Reading a minibinder interface on the PH domain of WD repeat and FYVE domain-containing protein 3

One target isoleucine does double duty at this site, pairing its backbone with a binder strand while its side chain meets hydrophobic binder residues. It belongs to the BEACH-type PH domain of mouse WD repeat and FYVE domain-containing protein 3. All structures and binding effects here come from a computer model and its scoring of the interface, not from measurement.

Target: EEGEKIQHMYRCARVQGLDTSEGLLLFGKEHFYVIDGFTMTATREIRDIETLPPNMHEPIIPRGARQGPSQLKRTCSIFAYEDIKEVHKRRYLLQPIAVEVFSGDGRNYLLAFQKGIRNKVYQRFL

Starting 75-residue binder: GLVYISMETELSPDGKEVSIIFTRYDEDEGDPVYVFKIPAEEYLALLPIIRIFAKIFLDLEDDEDPSEIKYRRLN

Computed backbone of the complex, before any changes:
Amino acid sequence: EEGEKIQHMYRCARVQGLDTSEGLLLFGKEHFYVIDGFTMTATREIRDIETLPPNMHEPIIPRGARQGPSQLKRTCSIFAYEDIKEVHKRRYLLQPIAVEVFSGDGRNYLLAFQKGIRNKVYQRFL
Amino acid sequence: GLVYISMETELSPDGKEVSIIFTRYDEDEGDPVYVFKIPAEEYLALLPIIRIFAKIFLDLEDDEDPSEIKYRRLN
């Protein structure tokens, strides 16, 4: 489709050991951002997850699958594209929903997405 | 290409919630609208995050200030 829309924001879950933090992945011009603690509803409302009624938020990682302590953040992590060395498709909880990002500063991040979204995100990193 | 961008701030009638409405009009792709809703008492504390969303949604340059974005009034 000519003029296909480029998405700049995706819901994601950052996985760090046993902890998960749901948030938003934003693609900027020279940096991408992961903002924890916010979600986007079906009507394109960006909301603090803790203030949202449970029936209005379907988490990416089912609550029964979490094993670590609760994660609650209003933090923003900033990543320069030029610092990214490798990006890999991964399975998480046996589902093909994750991308692992390796930074030249020695950091790596596992990001999980809604079903059917991971491949679109992977292409945005390439 | 991109024709119009706007950022509007609305306070709820009861004064407890602020909505920041981002509109990005593109002749080729239509009008995405995103709404960032927060408790009004948290607006100032969340400004740094709100500015990141504004930069992304409105395709701003690094030196542009979101507070200088013109408004589009709805009829």
């Amino acid at each position: 489709e000519e003029g296909e829309k480029i998405q700049h924001m995706y819901r994601c879950a950052r996985v760090q050991g046993l902890d998960t933090s749901e948030g938003l992945l934003l693609f900027g011009k020279e940096h991408f951002y992961v903002i924890d603690g916010f979600t986007m509803t079906a009507t394109r409302e960006i909301r603090d997850i803790e203030t949202l009624p449970p029936n209005m938020h379907e988490p990416i990682i089912p609550r029964g699958a979490r094993q670590g302590p609760s994660q609650l953040k209003r933090t923003c992590s900033i990543f320069a594209y030029e610092d990214i060395k490798e990006v890999h498709k991964r399975r998480y909880l046996l589902q093909p929903i994750a991308v692992e990002v390796f930074s030249g500063d020695g950091r790596n991040y596992l990001l999980a997405f809604q079903k059917g979204i991971r491949n679109k995100v992977y292409q945005r990193f390439l | 290409g991109l024709v119009y961008i706007s950022m509007e701030t609305e306070l709820s009638p009861d004064g407890k919630e602020v909505s920041i409405i981002f509109t990005r009009y593109d002749e080729d792709e239509g009008d995405p609208v995103y709404v960032f809703k927060i408790p009004a008492e948290e607006y100032l504390a969340l400004l740094p995050i709100i500015r990141i969303f504004a930069k992304i949604f409105l395709d701003l340059e690094d030196d542009e200030d979101p507070s200088e974005i013109k408004y589009r009034r709805l009829n």

The binder's third strand runs along target Arg44 to Ile46, and its helix covers target Met9, Leu24, Leu26 and Ile35. Each variant edits the binder and is compared with the running best, initially this design. Edits carry forward only where stated.

What does p.Arg24Leu + p.Val35Tyr + p.Lys37Gln do?

Result: The predicted effect is strongly negative, with no reliable pose. Binder Val35 and Lys37 made the backbone hydrogen bonds between the strands, and Lys37 also formed a salt bridge with target Glu45. Binder Arg24 had no steady contact. Disturbed strand pairing is plausible, but no edit is isolated.

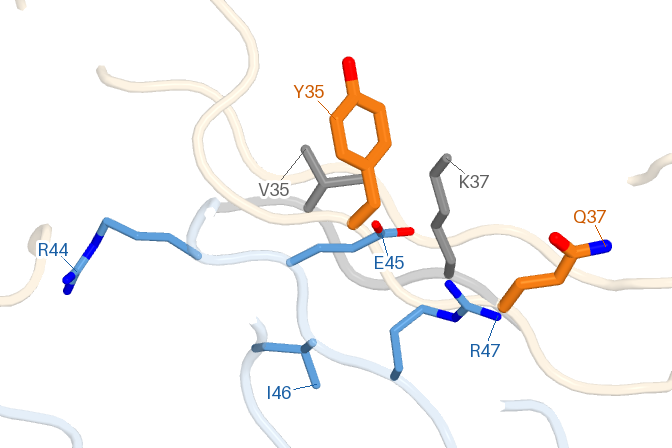
Edits p.Val35Tyr + p.Lys37Gln, with old side chains gray, new ones orange, and target Arg44 to Arg47 blue. These views use one predicted model apiece and draw its polar contacts as dashes; the discussion ignores those that don't recur across predictions.

How does the loop edit p.Asp59Gly fare?

Result: The score is about level. Glycine gives up the salt bridge to target Lys29, while binder Asp26 gains one with target Lys5. The loop's charge pair seems dispensable, or its loss is offset.

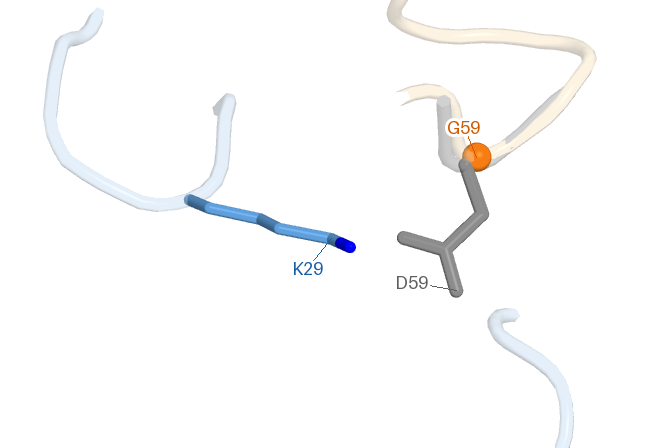
Edit p.Asp59Gly beside target Lys29.

What follows from p.Val35Thr in the third strand?

Result: The predicted effect is neutral. Threonine keeps the backbone hydrogen bonds to target Arg44 and Ile46, probably because it shares valine's strand-favoring, beta-branched shape.

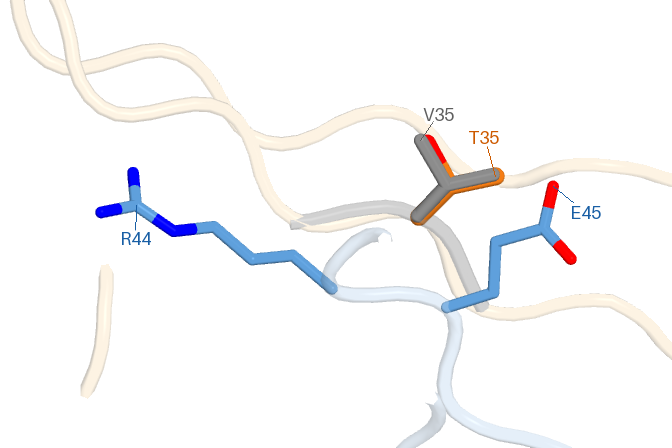
Edit p.Val35Thr with target Arg44 and Glu45.

How does p.Pro32Asp + p.Glu42Asn + p.Phe57Leu compare?

Result: It is superior by the score and becomes the running best. Where proline only grazed target Lys5 and Arg44, binder Asp32 forms salt bridges with both. In the helix, Asn42 loses a salt bridge to target Arg74 but removes a negative charge near target Asp48. Binder Leu57 keeps target Met9 and releases Ile46. Better charge matching may explain the gain, though the edits share the credit.

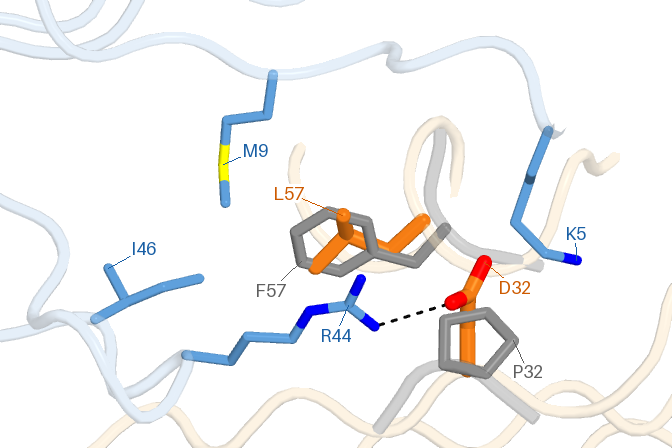
Edits p.Pro32Asp + p.Phe57Leu with target Lys5, Met9, Arg44 and Ile46.

What about p.Asp32Trp + p.Tyr34Asp + p.Leu57Tyr?

Result: By the model, this variant is far less likely to bind, and its placement is uncertain. It removes the new bridging acid, puts a charge where binder Tyr34 lay against target Met9, Met40 and Arg44, and enlarges the helix residue facing Met9. Any of these could contribute.

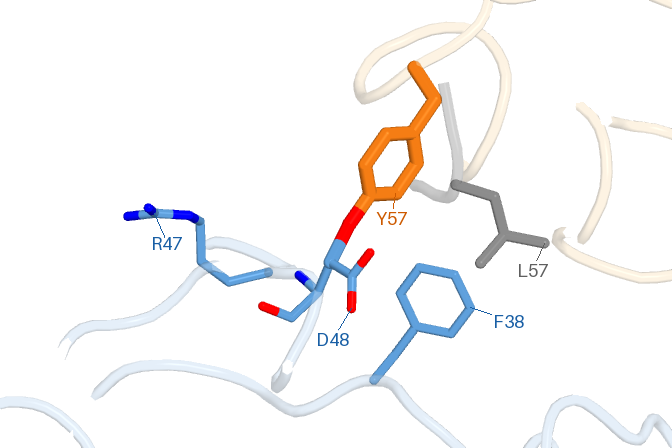
Edit p.Leu57Tyr, binders superposed, with target Phe38, Arg47 and Asp48.

What does p.Glu29Asp + p.Lys37Glu + p.Leu46Asp do?

Result: The score hardly moves. Binder Asp29 forms a salt bridge with target Lys5, and reversing the charge at 37 switches its partner from target Glu45 to Arg47, with the backbone bond intact. Binder Asp46 trades packing against target Phe38 for a bridge to Arg74. The target's mixed charges appear to offer alternative partners.

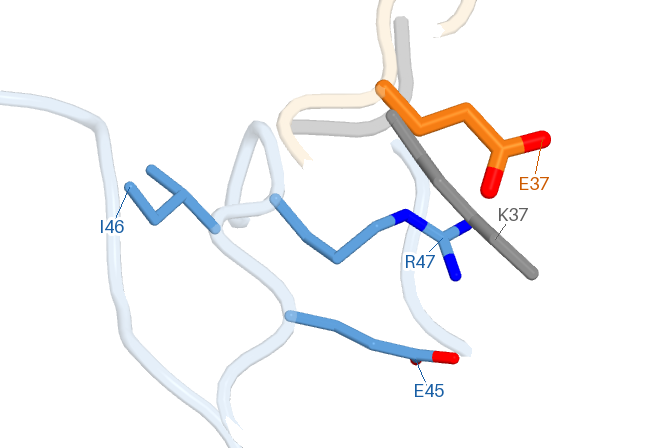
Edit p.Lys37Glu with target Glu45, Ile46 and Arg47.

How does p.Glu29Trp fare?

Result: By the model, it is about as likely to bind. This strand tryptophan rests against target Gly3, Glu4 and Lys5 and hydrogen-bonds to the Gly3 backbone. Losses elsewhere, including binder Ile49's contact with target Phe38, may cancel any benefit.

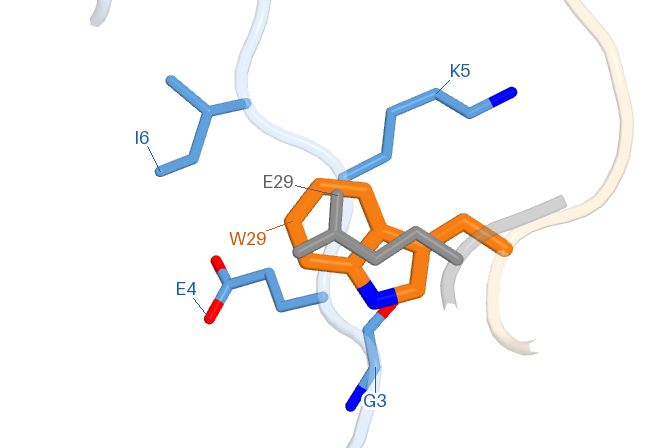
Edit p.Glu29Trp with target Gly3 to Ile6.

What follows from p.Val33Asp + p.Phe36Tyr + p.Phe53Met?

Result: It is far inferior by the score and cannot be placed reliably. Binder Val33 only brushed target Arg44, but Phe36 lay against target Phe38 and Ile46, and Phe53 against target Met9, Leu24, Leu26, Ile35 and Ile46. Adding a hydroxyl and removing a ring may spoil this hydrophobic fit, while aspartate may weaken the strand.

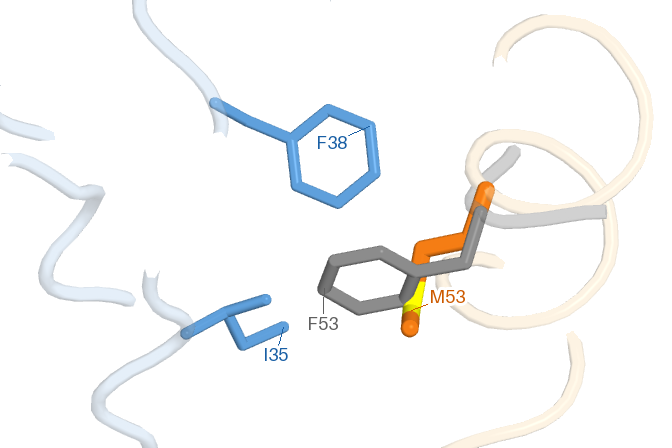
Edit p.Phe53Met, binders superposed, with target Ile35 and Phe38.

How does p.Ile5Thr + p.Asp31Glu + p.Leu46Tyr compare?

Result: The predicted effect is negligible. Binder Tyr46 keeps target Phe38 and adds a hydrogen bond to Asp48, binder Glu31 makes a backbone hydrogen bond to target Lys5, and binder position 5 stays outside the interface. The helix loses contacts with target Tyr33 and Phe27, perhaps offsetting these gains.

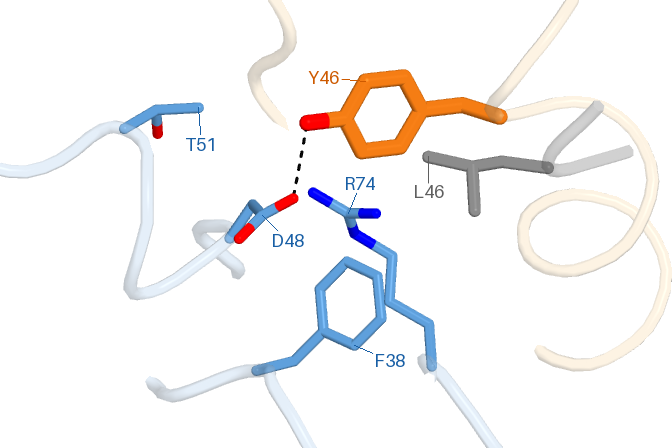
Edit p.Leu46Tyr with target Phe38, Asp48, Thr51 and Arg74.

What about p.Asp31Glu + p.Ile56Val + p.Asp59Gly?

Result: The predicted effect is positive, and all three edits enter the running best. Binder Val56 meets target His8, Leu26, Phe27 and Tyr33 just as isoleucine did, Glu31 only skims the target, and Gly59 drops the bridge to target Lys29. These contacts do not explain the gain. Valine may fit more comfortably, but it is not tested alone.

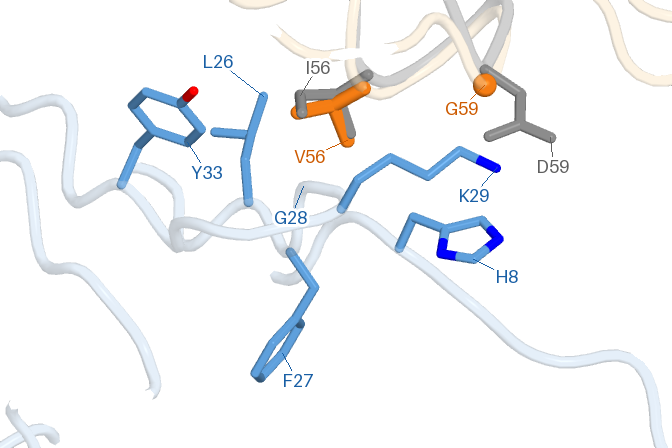
Edits p.Ile56Val + p.Asp59Gly with target His8, Leu26, Phe27, Lys29 and Tyr33.

What does p.Lys37Ile + p.Leu46Val + p.Ile52Tyr do?

Result: Binding becomes much less likely, by the model, and no dependable pose emerges. Binder position 37 loses the charge that paired with target Glu45. In the helix, the residue against target Phe38 shrinks and the one against target Tyr33 grows. Lost charge pairing and altered packing cannot be separated here.

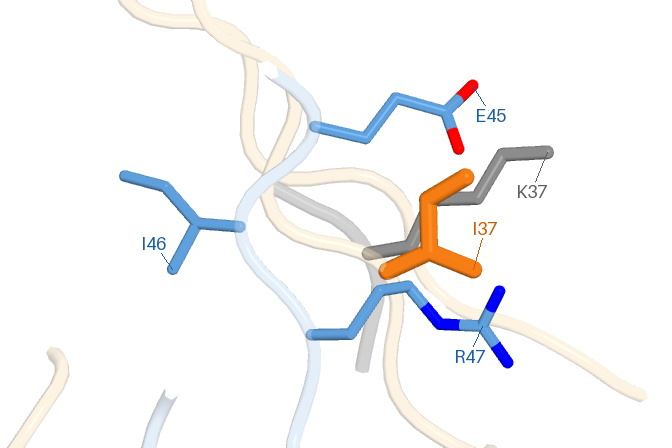
Edit p.Lys37Ile with target Glu45, Ile46 and Arg47.

How does p.Gly59Gln fare?

Result: Slightly superior by the score, it becomes the running best. Glycine scarcely reached target Lys29, whereas glutamine lies against target His8 and hydrogen-bonds to it. A neutral polar side chain suits an imidazole neighbor, which probably explains the small gain.

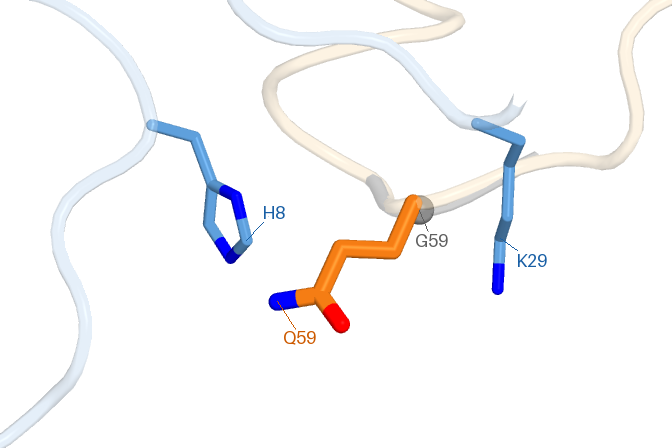
Edit p.Gly59Gln with target His8 and Lys29.

What follows from p.Tyr34Glu + p.Phe36Trp + p.Val56Phe?

Result: A large negative effect is predicted, leaving the pose unresolved. Binder position 34 loses the ring that covered target Met9, Met40 and Arg44. Larger rings at binder 36, against target Phe38 and Ile46, and at 56, against target Leu26 and its neighbors, may overcrowd the interface.

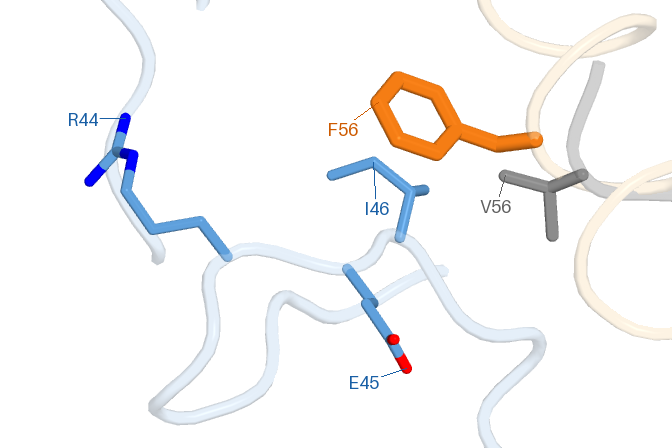
Edit p.Val56Phe, binders superposed, with target Arg44, Glu45 and Ile46.

How does p.Val56Leu compare?

Result: By the score it is far inferior, with no trustworthy pose. Valine and isoleucine both sat against target His8, Leu26, Phe27 and Tyr33. Leucine matches isoleucine in size but branches one carbon farther out, so shape seems to matter here beyond hydrophobicity.

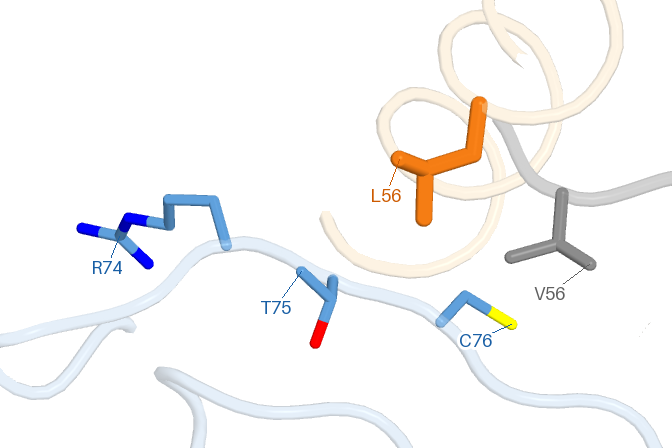
Edit p.Val56Leu, binders superposed, with target Arg74, Thr75 and Cys76.

What about p.Tyr34Trp?

Result: The predicted effect is slightly negative. Tryptophan keeps target Arg44 but loses Met9 and Met40, and binder Glu29 loses its backbone bond to target Lys5. The larger ring apparently fits the methionines less well.

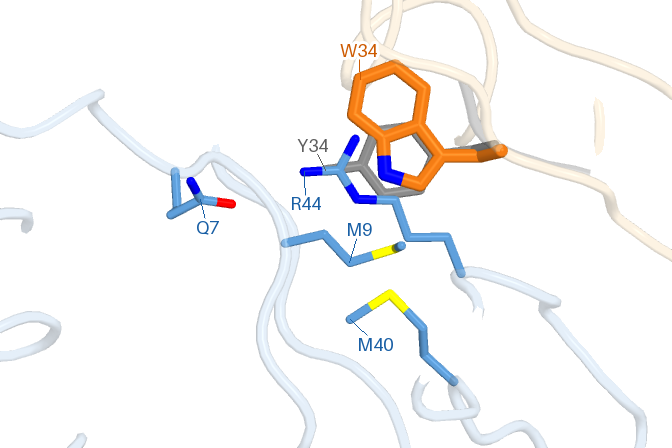
Edit p.Tyr34Trp with target Gln7, Met9, Met40 and Arg44.

What does p.Glu17Trp + p.Val35Ile + p.Leu60Gln do?

Result: The model finds it far less likely to bind and gives no firm placement. Binder Glu17 and Leu60 only grazed target Arg47 and Lys29, respectively, while Val35 paired with the target strand. Isoleucine normally suits strands too, so the contacts leave the cause unclear.

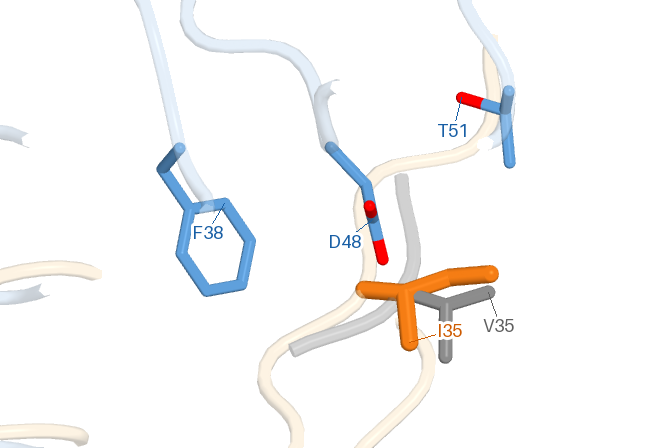
Edit p.Val35Ile, binders superposed, with target Phe38, Asp48 and Thr51.

How does p.Gln59His fare?

Result: The score is essentially unchanged, so glutamine stays. Histidine reproduces both the packing and the hydrogen bond with target His8, suggesting that either polar side chain serves.

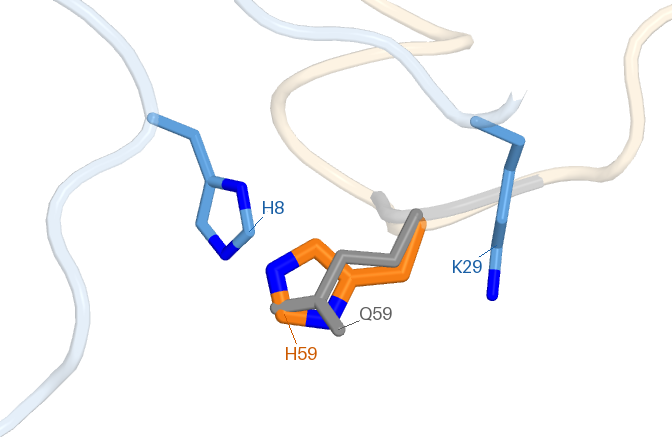
Edit p.Gln59His with target His8 and Lys29.

What follows from p.Phe36Ser + p.Lys37Trp + p.Ile49Trp?

Result: The predicted effect is sharply negative, and the new contacts are uncertain. Serine removes the ring against target Phe38 and Ile46, binder Trp37 cannot form the salt bridge to target Glu45, and binder Trp49 adds bulk where isoleucine met target Ile35. A cavity, a lost charge pair and crowding are all possible causes.

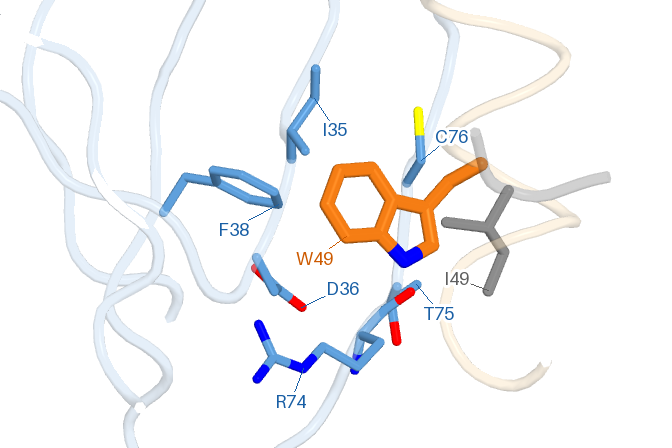
Edit p.Ile49Trp, binders superposed, with target Ile35, Phe38 and Arg74.

The overall best, far superior to the start by the score, carries p.Asp31Glu + p.Pro32Asp + p.Glu42Asn + p.Ile56Val + p.Phe57Leu + p.Asp59Gln.

Its sequence: GLVYISMETELSPDGKEVSIIFTRYDEDEGEDVYVFKIPAENYLALLPIIRIFAKVLLQLEDDEDPSEIKYRRLN

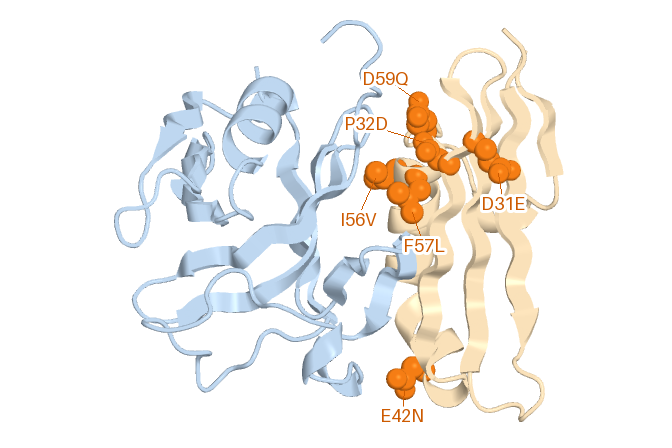
The final complex, with the target pale blue, the binder pale orange, and side chains differing from the start as orange spheres.

The predictions favor a binder strand that pairs with target Arg44 and Ile46 through binder positions 35 and 37, with valine or threonine at 35 and a charged side chain at 37. Nearby, they favor an acid at 32 for target Lys5 and Arg44, tyrosine at 34 for the target methionines, and phenylalanine at 36. The favored helix presents Ile49, Ile52, Phe53 and Leu57 to the hydrophobic patch, with a compact beta-branched residue at 56. Glutamine or histidine at binder 59 adds a modest contact with target His8, while binder positions 29 and 46 accept varied chemistry.

The predictions argue most directly against leucine at binder 56, and mildly against tryptophan at 34. They also disfavor acids at 34, replacing the phenylalanines at 36 and 53, and large rings at 49, 52 or 56, although those warnings rest on combined edits.